The target was a limonene-1,2-epoxide hydrolase domain-containing protein from an unclassified Pseudofrankia.

Target sequence: MVQELFAKMPLKGGFIDAIDELFADDAVFAPGPGFPNQSGKQAILALVRSHLDALKYTNEIEVVNVASNGTKVLTERIDWFLDEAGERIHKMELMGVFEVVDGKIRYWRDYFDPRQVEDFGADLSA

Starting minibinder sequence: MRLTEEEIRKLRGDMNVEIVIDKDRGLVTIEIRYKVGGEERVARVTMSSEKFRKRKISLAFYLMKYNTVDVTVTIKVKERSSQ

The predicted pose of the binder on its target:
Amino acid sequence: MVQELFAKMPLKGGFIDAIDELFADDAVFAPGPGFPNQSGKQAILALVRSHLDALKYTNEIEVVNVASNGTKVLTERIDWFLDEAGERIHKMELMGVFEVVDGKIRYWRDYFDPRQVEDFGADLSA
Amino acid sequence: MRLTEEEIRKLRGDMNVEIVIDKDRGLVTIEIRYKVGGEERVARVTMSSEKFRKRKISLAFYLMKYNTVDVTVTIKVKERSSQ
Repeated sequence: MVQELFAKMPLKGGFIDAIDELFADDAVFAPGPGFPNQSGKQAILALVRSHLDALKYTNEIEVVNVASNGTKVLTERIDWFLDEAGERIHKMELMGVFEVVDGKIRYWRDYFDPRQVEDFGADLSA
Repeated sequence: MRLTEEEIRKLRGDMNVEIVIDKDRGLVTIEIRYKVGGEERVARVTMSSEKFRKRKISLAFYLMKYNTVDVTVTIKVKERSSQ
């Protein structure tokens, strides 16, 4: 299930299709420390659509380690961000926790060092 | 723009992001309009197209940080006489 999500993420429309198919209606996505959680499948879809439509990047997931226990799936992975040409423009190393219940993803929480992402706000002037 | 935790709690209404691509000059301008406690504010930056290609991921994470309100992103391609 989690691997199916990762396999679909780089495909055009695949991330949206995978969320629609694999996530529980009340699923929670926690993008990382210091980011607001997105509660509900529809909120998660809205977030992903806005990023895909406007910023036009995709993700390519490289799974380093996977472990599971009961309903929990723990991943160590590299999330690559691709531009429209399919070239890797950013690398994120992270750990993620998924909960799978009744054949659906109910939680997706990521943990990463935020220093891997430059602070876009530092360049903005008011 | 770096909002404090208190300012983030005071965000109201939509956050509107406009990205203007000037192909002739190879520049991209990002403008963010938002409200804190009812006060409208504008933050802006211009960078090269090559720099933006690499910085768009940091913009994505930046916008997720403020997604306690709806975030709307609009892309415009600048035409010399029609924009």

Every structure and outcome below was predicted by a model, and none was measured in the laboratory.

## Variant 1: R2K and R53W

The swaps R2K and R53W replaced two arginines of the starting binder, which served as the initial reference. R2, in a loop, formed a salt bridge with target D119, and R53, in helix 2, formed one with target D83. The variant underperformed in silico and was discarded. K2 made no steady contact, while W53 lay against target D83, E84 and I89. Losing both salt bridges probably outweighed the new packing, although the cost of each swap could not be separated.

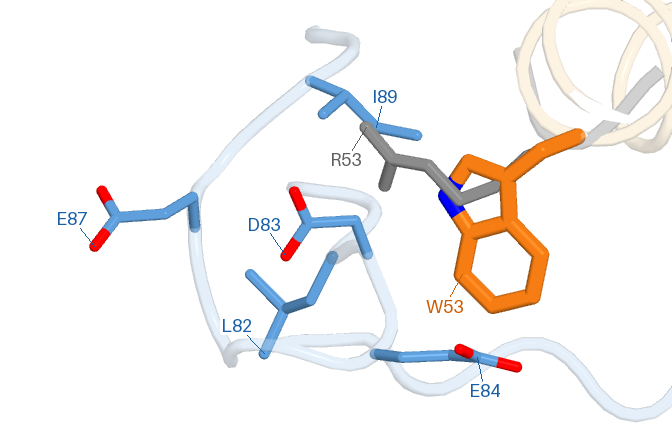
R53W near target D83, E84, E87 and I89, with the old side chain in gray, the new one in orange and target residues in blue. These views use one predicted model apiece and draw its polar contacts as dashes; the text goes by what most predictions agree on, which may be fewer bonds.

## Variant 2: Y62P

Y62P replaced a tyrosine in binder helix 2 that rested against target F120, G121 and L124. The swap was predicted to be strongly deleterious, and the reference stood. The model could not place this binder with confidence. Proline lacks the amide hydrogen needed for helical hydrogen bonding, so it may have distorted the helix.

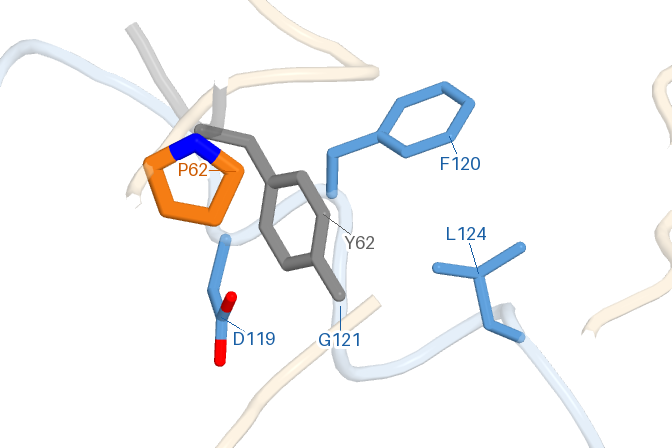
Y62P overlaid on the reference pose, beside target F120, G121 and L124.

## Variant 3: M1L

M1L altered the binder's N-terminal loop, where M1 touched target L124 and shared a backbone hydrogen bond with target G121. Predicted to be neutral, the swap was not kept. Leucine preserved both contacts and added a hydrogen bond from its backbone to target S125. The two similarly sized nonpolar side chains appeared interchangeable here.

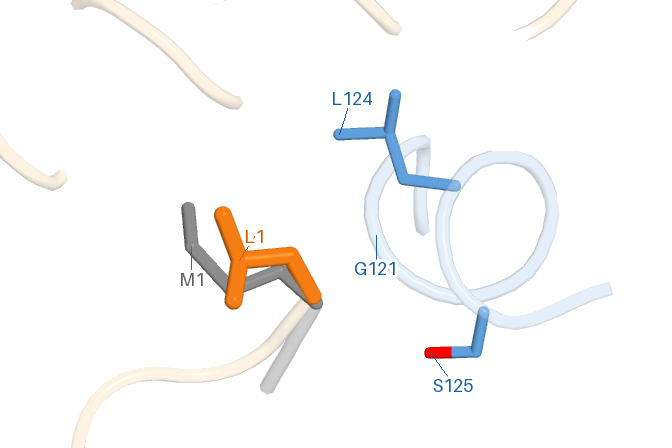
M1L with target G121, L124 and S125.

## Variant 4: A43S

In binder strand 3, A43S added a hydroxyl to an alanine that contacted target L124. This variant outperformed the reference in silico and took its place. S43 still touched L124, while binder M1 and S58 lost their packing against target L124 and E118, respectively. These contacts did not explain the gain.

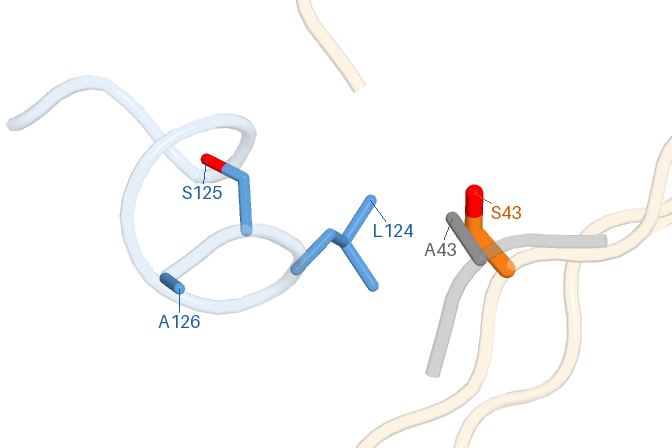
A43S beside target L124, S125 and A126.

## Variant 5: V45E and A60S

V45E changed a strand 3 valine lying against target F120, D123 and L124, and A60S changed a helix 2 alanine touching target Y57. By the model, the variant was far less likely to bind, and it was dropped. No reliable pose emerged. A carboxylate would plausibly be unwelcome between nonpolar side chains and an aspartate, but the serine may also have contributed.

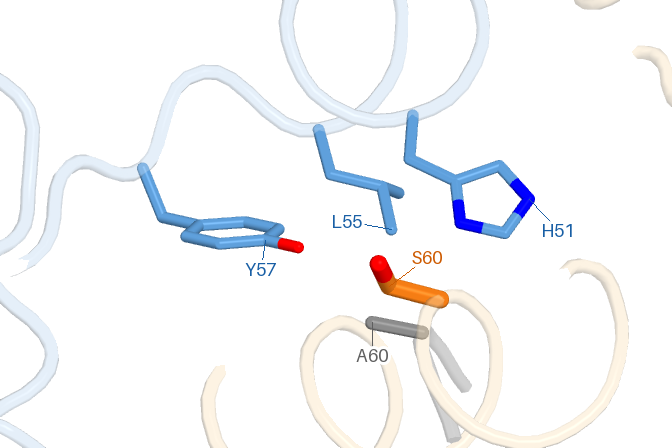
A60S overlaid on the reference pose, near target H51, L55 and Y57.

## Variant 6: Y62L

Y62L exchanged the helix 2 tyrosine that contacted target F120, G121 and L124 for leucine. The swap was predicted to be beneficial and joined A43S in the reference. L62 retained the contacts with F120 and G121. Binder M1 gained packing and a backbone hydrogen bond with target L124, and binder S43 bonded to the backbone of target S125. Unlike proline, leucine suits a helix, and being smaller than tyrosine, it may have let the target's C-terminal tail settle closer.

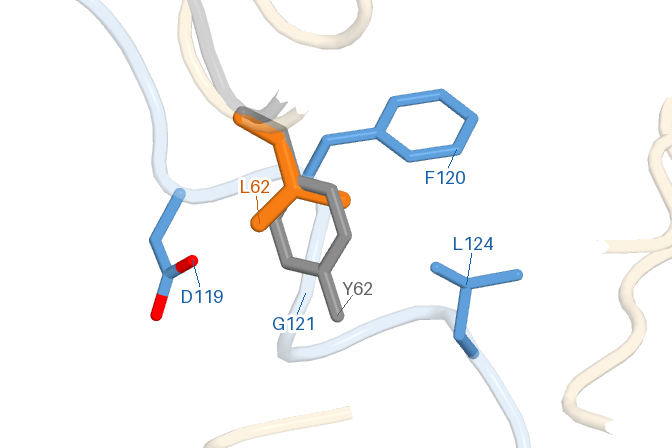
Y62L with target D119, F120, G121 and L124.

## Variant 7: K54Y and K56R

K54Y and K56R replaced two helix 2 lysines. Binder K54 had no steady partner, whereas binder K56 touched target I89 and hydrogen-bonded to the backbone of target L55. The pair performed about as well as the reference in silico and was not adopted. Y54 now met I89, and R56 bonded to the backbones of target L55 and K56 while forming a salt bridge with target E84. These gains may have been offset by the contacts that binder L63 and N67 lost with target H51, Q38 and L47.

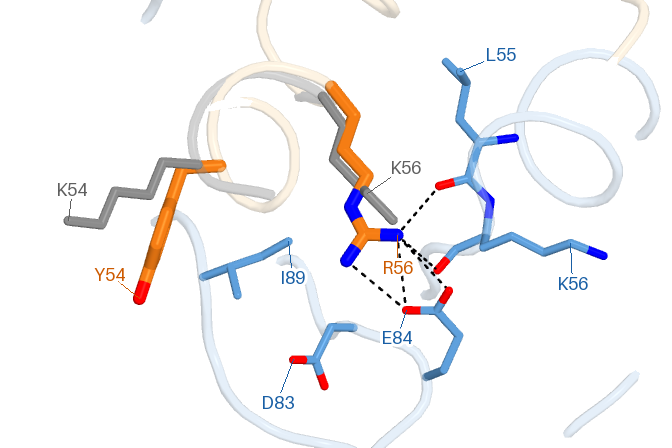
K54Y and K56R near target L55, K56, E84 and I89.

## Variant 8: R44E

R44E reversed the charge of a strand 3 residue whose backbone hydrogen-bonded to target S125. The model found binding about equally likely, so R44 stayed. E44 made the same bonds, and the swap was probably tolerated because they did not involve the side chain.

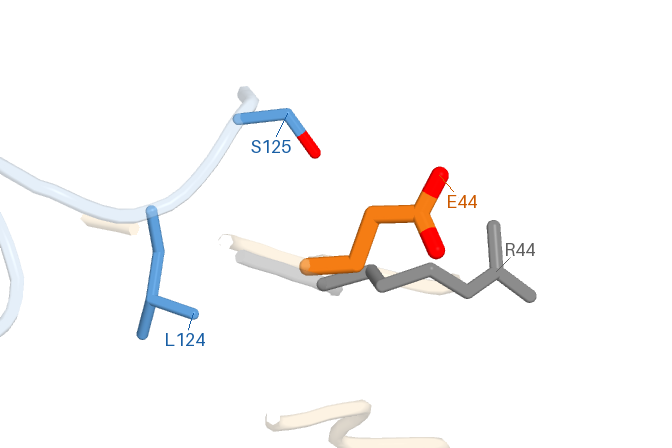
R44E beside target L124 and S125.

## Variant 9: R55G and F61H

R55G and F61H both fell in binder helix 2. R55 formed salt bridges with target E118 and D123 and touched target F120, while F61 sat among target F35, F81, M92, F112 and V117. The variant underperformed badly in silico and was rejected. Its placement on the target was uncertain. Either swap could have been responsible, since glycine removes the charge and loosens a helix, and histidine is a polar occupant for a hydrophobic pocket.

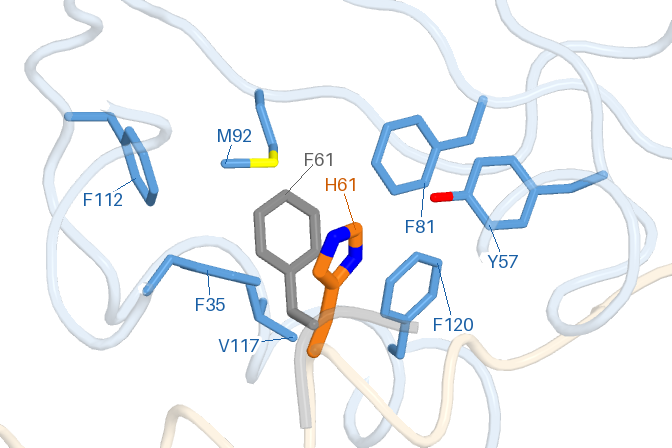
F61H among target F35, F81, M92, F112 and V117.

## Variant 10: L62P and M64T

In the same helix, L62P replaced the leucine against target F120 and G121. M64T replaced a methionine that touched target P31, F35 and L47 and bonded through its backbone to target H51. Together they were predicted to be highly deleterious, and neither was retained. The model gave no dependable pose. Proline at position 62 had already been damaging alone, making it the likelier cause, though the shorter, branched threonine could have added to the loss.

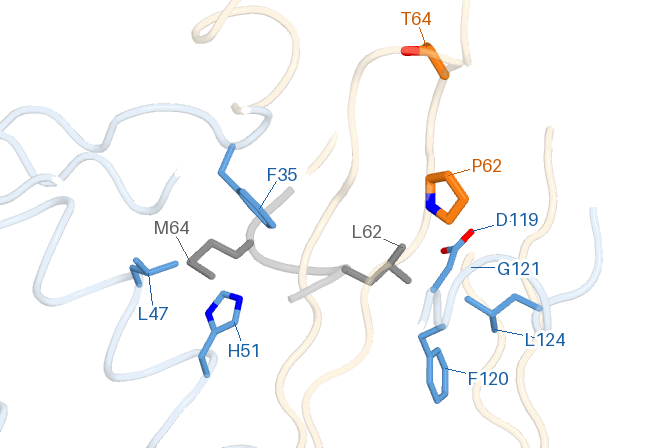
L62P and M64T overlaid on the reference pose, with target F35, L47, H51, F120 and G121.

## Variant 11: I19Q and K65E

I19Q altered a strand 1 isoleucine that only grazed target L55, and K65E altered a helix 2 lysine lying against target F35. Binding became much less likely, by the model, and the reference was unchanged. Without a trustworthy pose, the cause remained open. Glutamine might have disturbed the binder's own hydrophobic packing, or glutamate might have been repelled by nearby target D119.

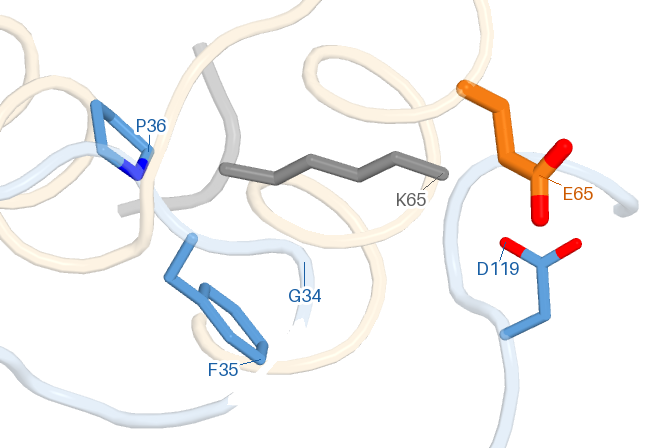
K65E overlaid on the reference pose, near target F35, P36 and D119.

## Variant 12: I57M

I57M replaced a helix 2 isoleucine nestled among target Y57, F81, I89 and H90. The variant underperformed in silico, so isoleucine remained. Methionine reached the same residues, but binder K56, F61 and M64 lost contact with target I89, F112 and L47, respectively. The longer, more flexible side chain may have shifted the helix, suggesting that shape mattered here as well as hydrophobicity.

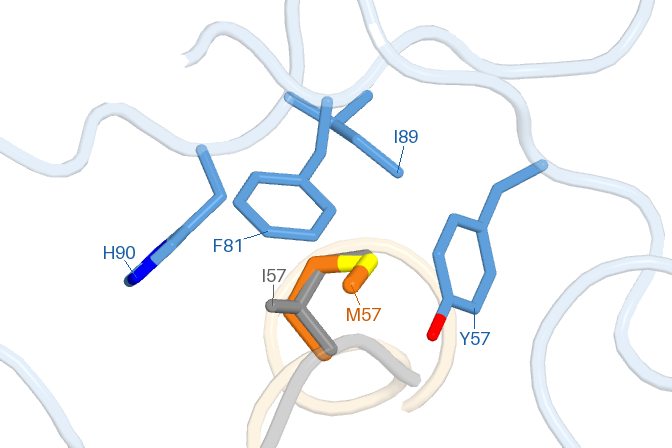
I57M among target Y57, F81, I89 and H90.

## Variant 13: K56R and V69P

K56R changed the helix 2 lysine that contacted target I89 and the backbone of target L55, while V69P changed a loop valine with no steady target contact. The model judged this variant more likely to bind, and it became the reference. R56 again bonded to the backbones of target L55 and K56 and paired with target E84. Binder I75 and V77 gained contact with target A54, while P69 had no steady partner. Proline may have stiffened the loop, or K54Y may have masked a benefit of arginine in variant 7; neither swap could be credited alone.

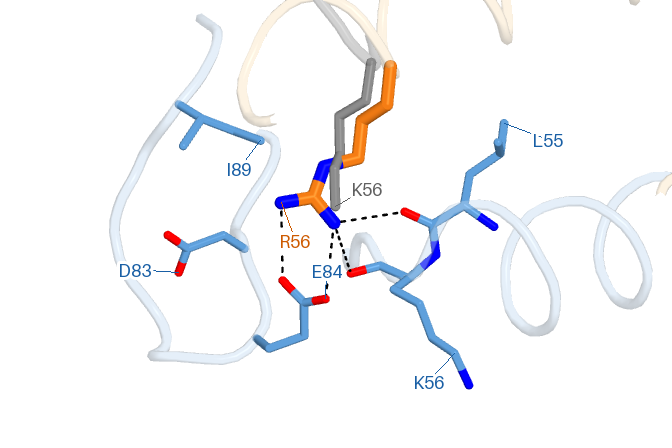
K56R with target L55, K56, E84 and I89.

## Variant 14: R56A

R56A shortened the helix 2 arginine that linked target E84 with the backbones of target L55 and K56. The swap was predicted to be deleterious and was set aside. Alanine merely brushed L55, and binder R53 and F61 also lost some contacts. This supported a role for the arginine's polar bonds, without showing that arginine surpassed lysine.

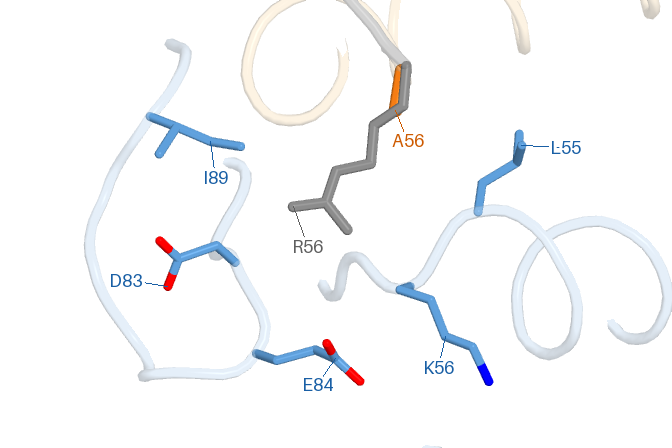
R56A near target L55, K56 and E84.

## Variant 15: M1H and L63N

M1H replaced the terminal methionine that touched target L124 and shared a backbone bond with target G121. L63N replaced a helix 2 leucine in marginal contact with target H51. In silico, the variant fell far short of the reference and was discarded. The H1 backbone bonded instead to target D123 and S125, and N63 hydrogen-bonded to target S50 and H51. However, binder R44 lost its backbone pairing with S125, and binder V45 and R55 lost their contacts with D123. The new hydrogen bonds apparently could not compensate for a disturbed hold on the target's tail.

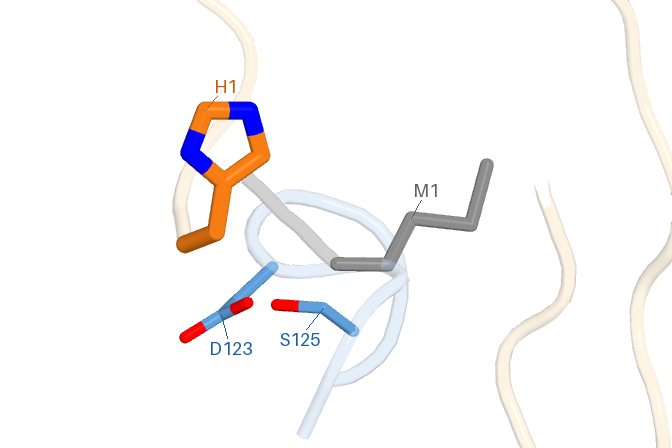
M1H beside target D123 and S125, with the reference binder overlaid on the variant's pose.

## Variant 16: I32M and K54E

I32M changed a strand 2 isoleucine that scarcely reached target L124, and K54E changed a helix 2 lysine that now rested on target I89. The variant was less likely to bind, by the model, and was not kept. Neither new residue held a steady contact, and binder R2 lost its contact with target A122. Glutamate may have been unfavorable near the acidic target loop bearing D83, E84 and E87, or methionine may have altered the binder's core.

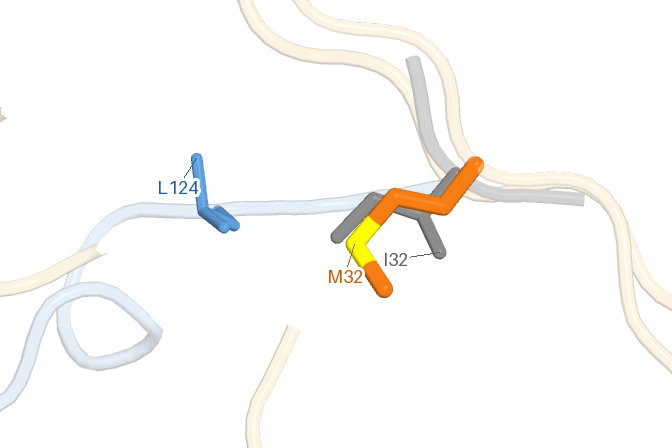
I32M beside target L124.

## What the predictions favored

The best design came from variant 13 and carried A43S, K56R, Y62L and V69P. It far outperformed the starting binder in silico, and its interface was predicted with confidence.

Final sequence: MRLTEEEIRKLRGDMNVEIVIDKDRGLVTIEIRYKVGGEERVSRVTMSSEKFRKRRISLAFLLMKYNTPDVTVTIKVKERSSQ

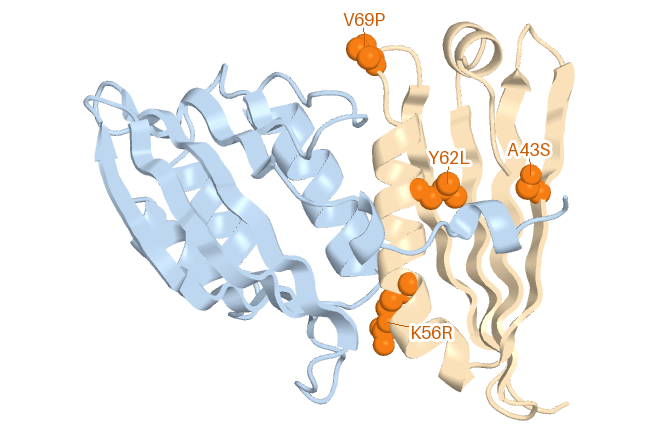
The final complex, with the target in pale blue, the binder in pale orange and side chains that differ from the start as orange spheres.

The predictions favored an intact binder helix 2 with a nonpolar face. F61 occupied the pocket of target F35, F81, M92, F112 and V117, with binder A60 and M64 alongside, although these three were changed only in paired swaps. Single swaps favored isoleucine over methionine at binder position 57 and leucine over tyrosine at 62. Binder L62 and V45 covered target F120, while the backbones of binder residues 1 and 44 held the target's tail. Leucine was tolerated at 1 and glutamate at 44, and serine was preferred to alanine at 43.

Around this nonpolar center, the favored design placed arginines at binder positions 2, 53, 55 and 56, opposite the target's acidic loops. The predictions argued against proline within helix 2 and against trimming R56 to alanine. Less directly, the paired swaps argued against removing the other salt bridges or introducing polar or acidic side chains at the hydrophobic contacts.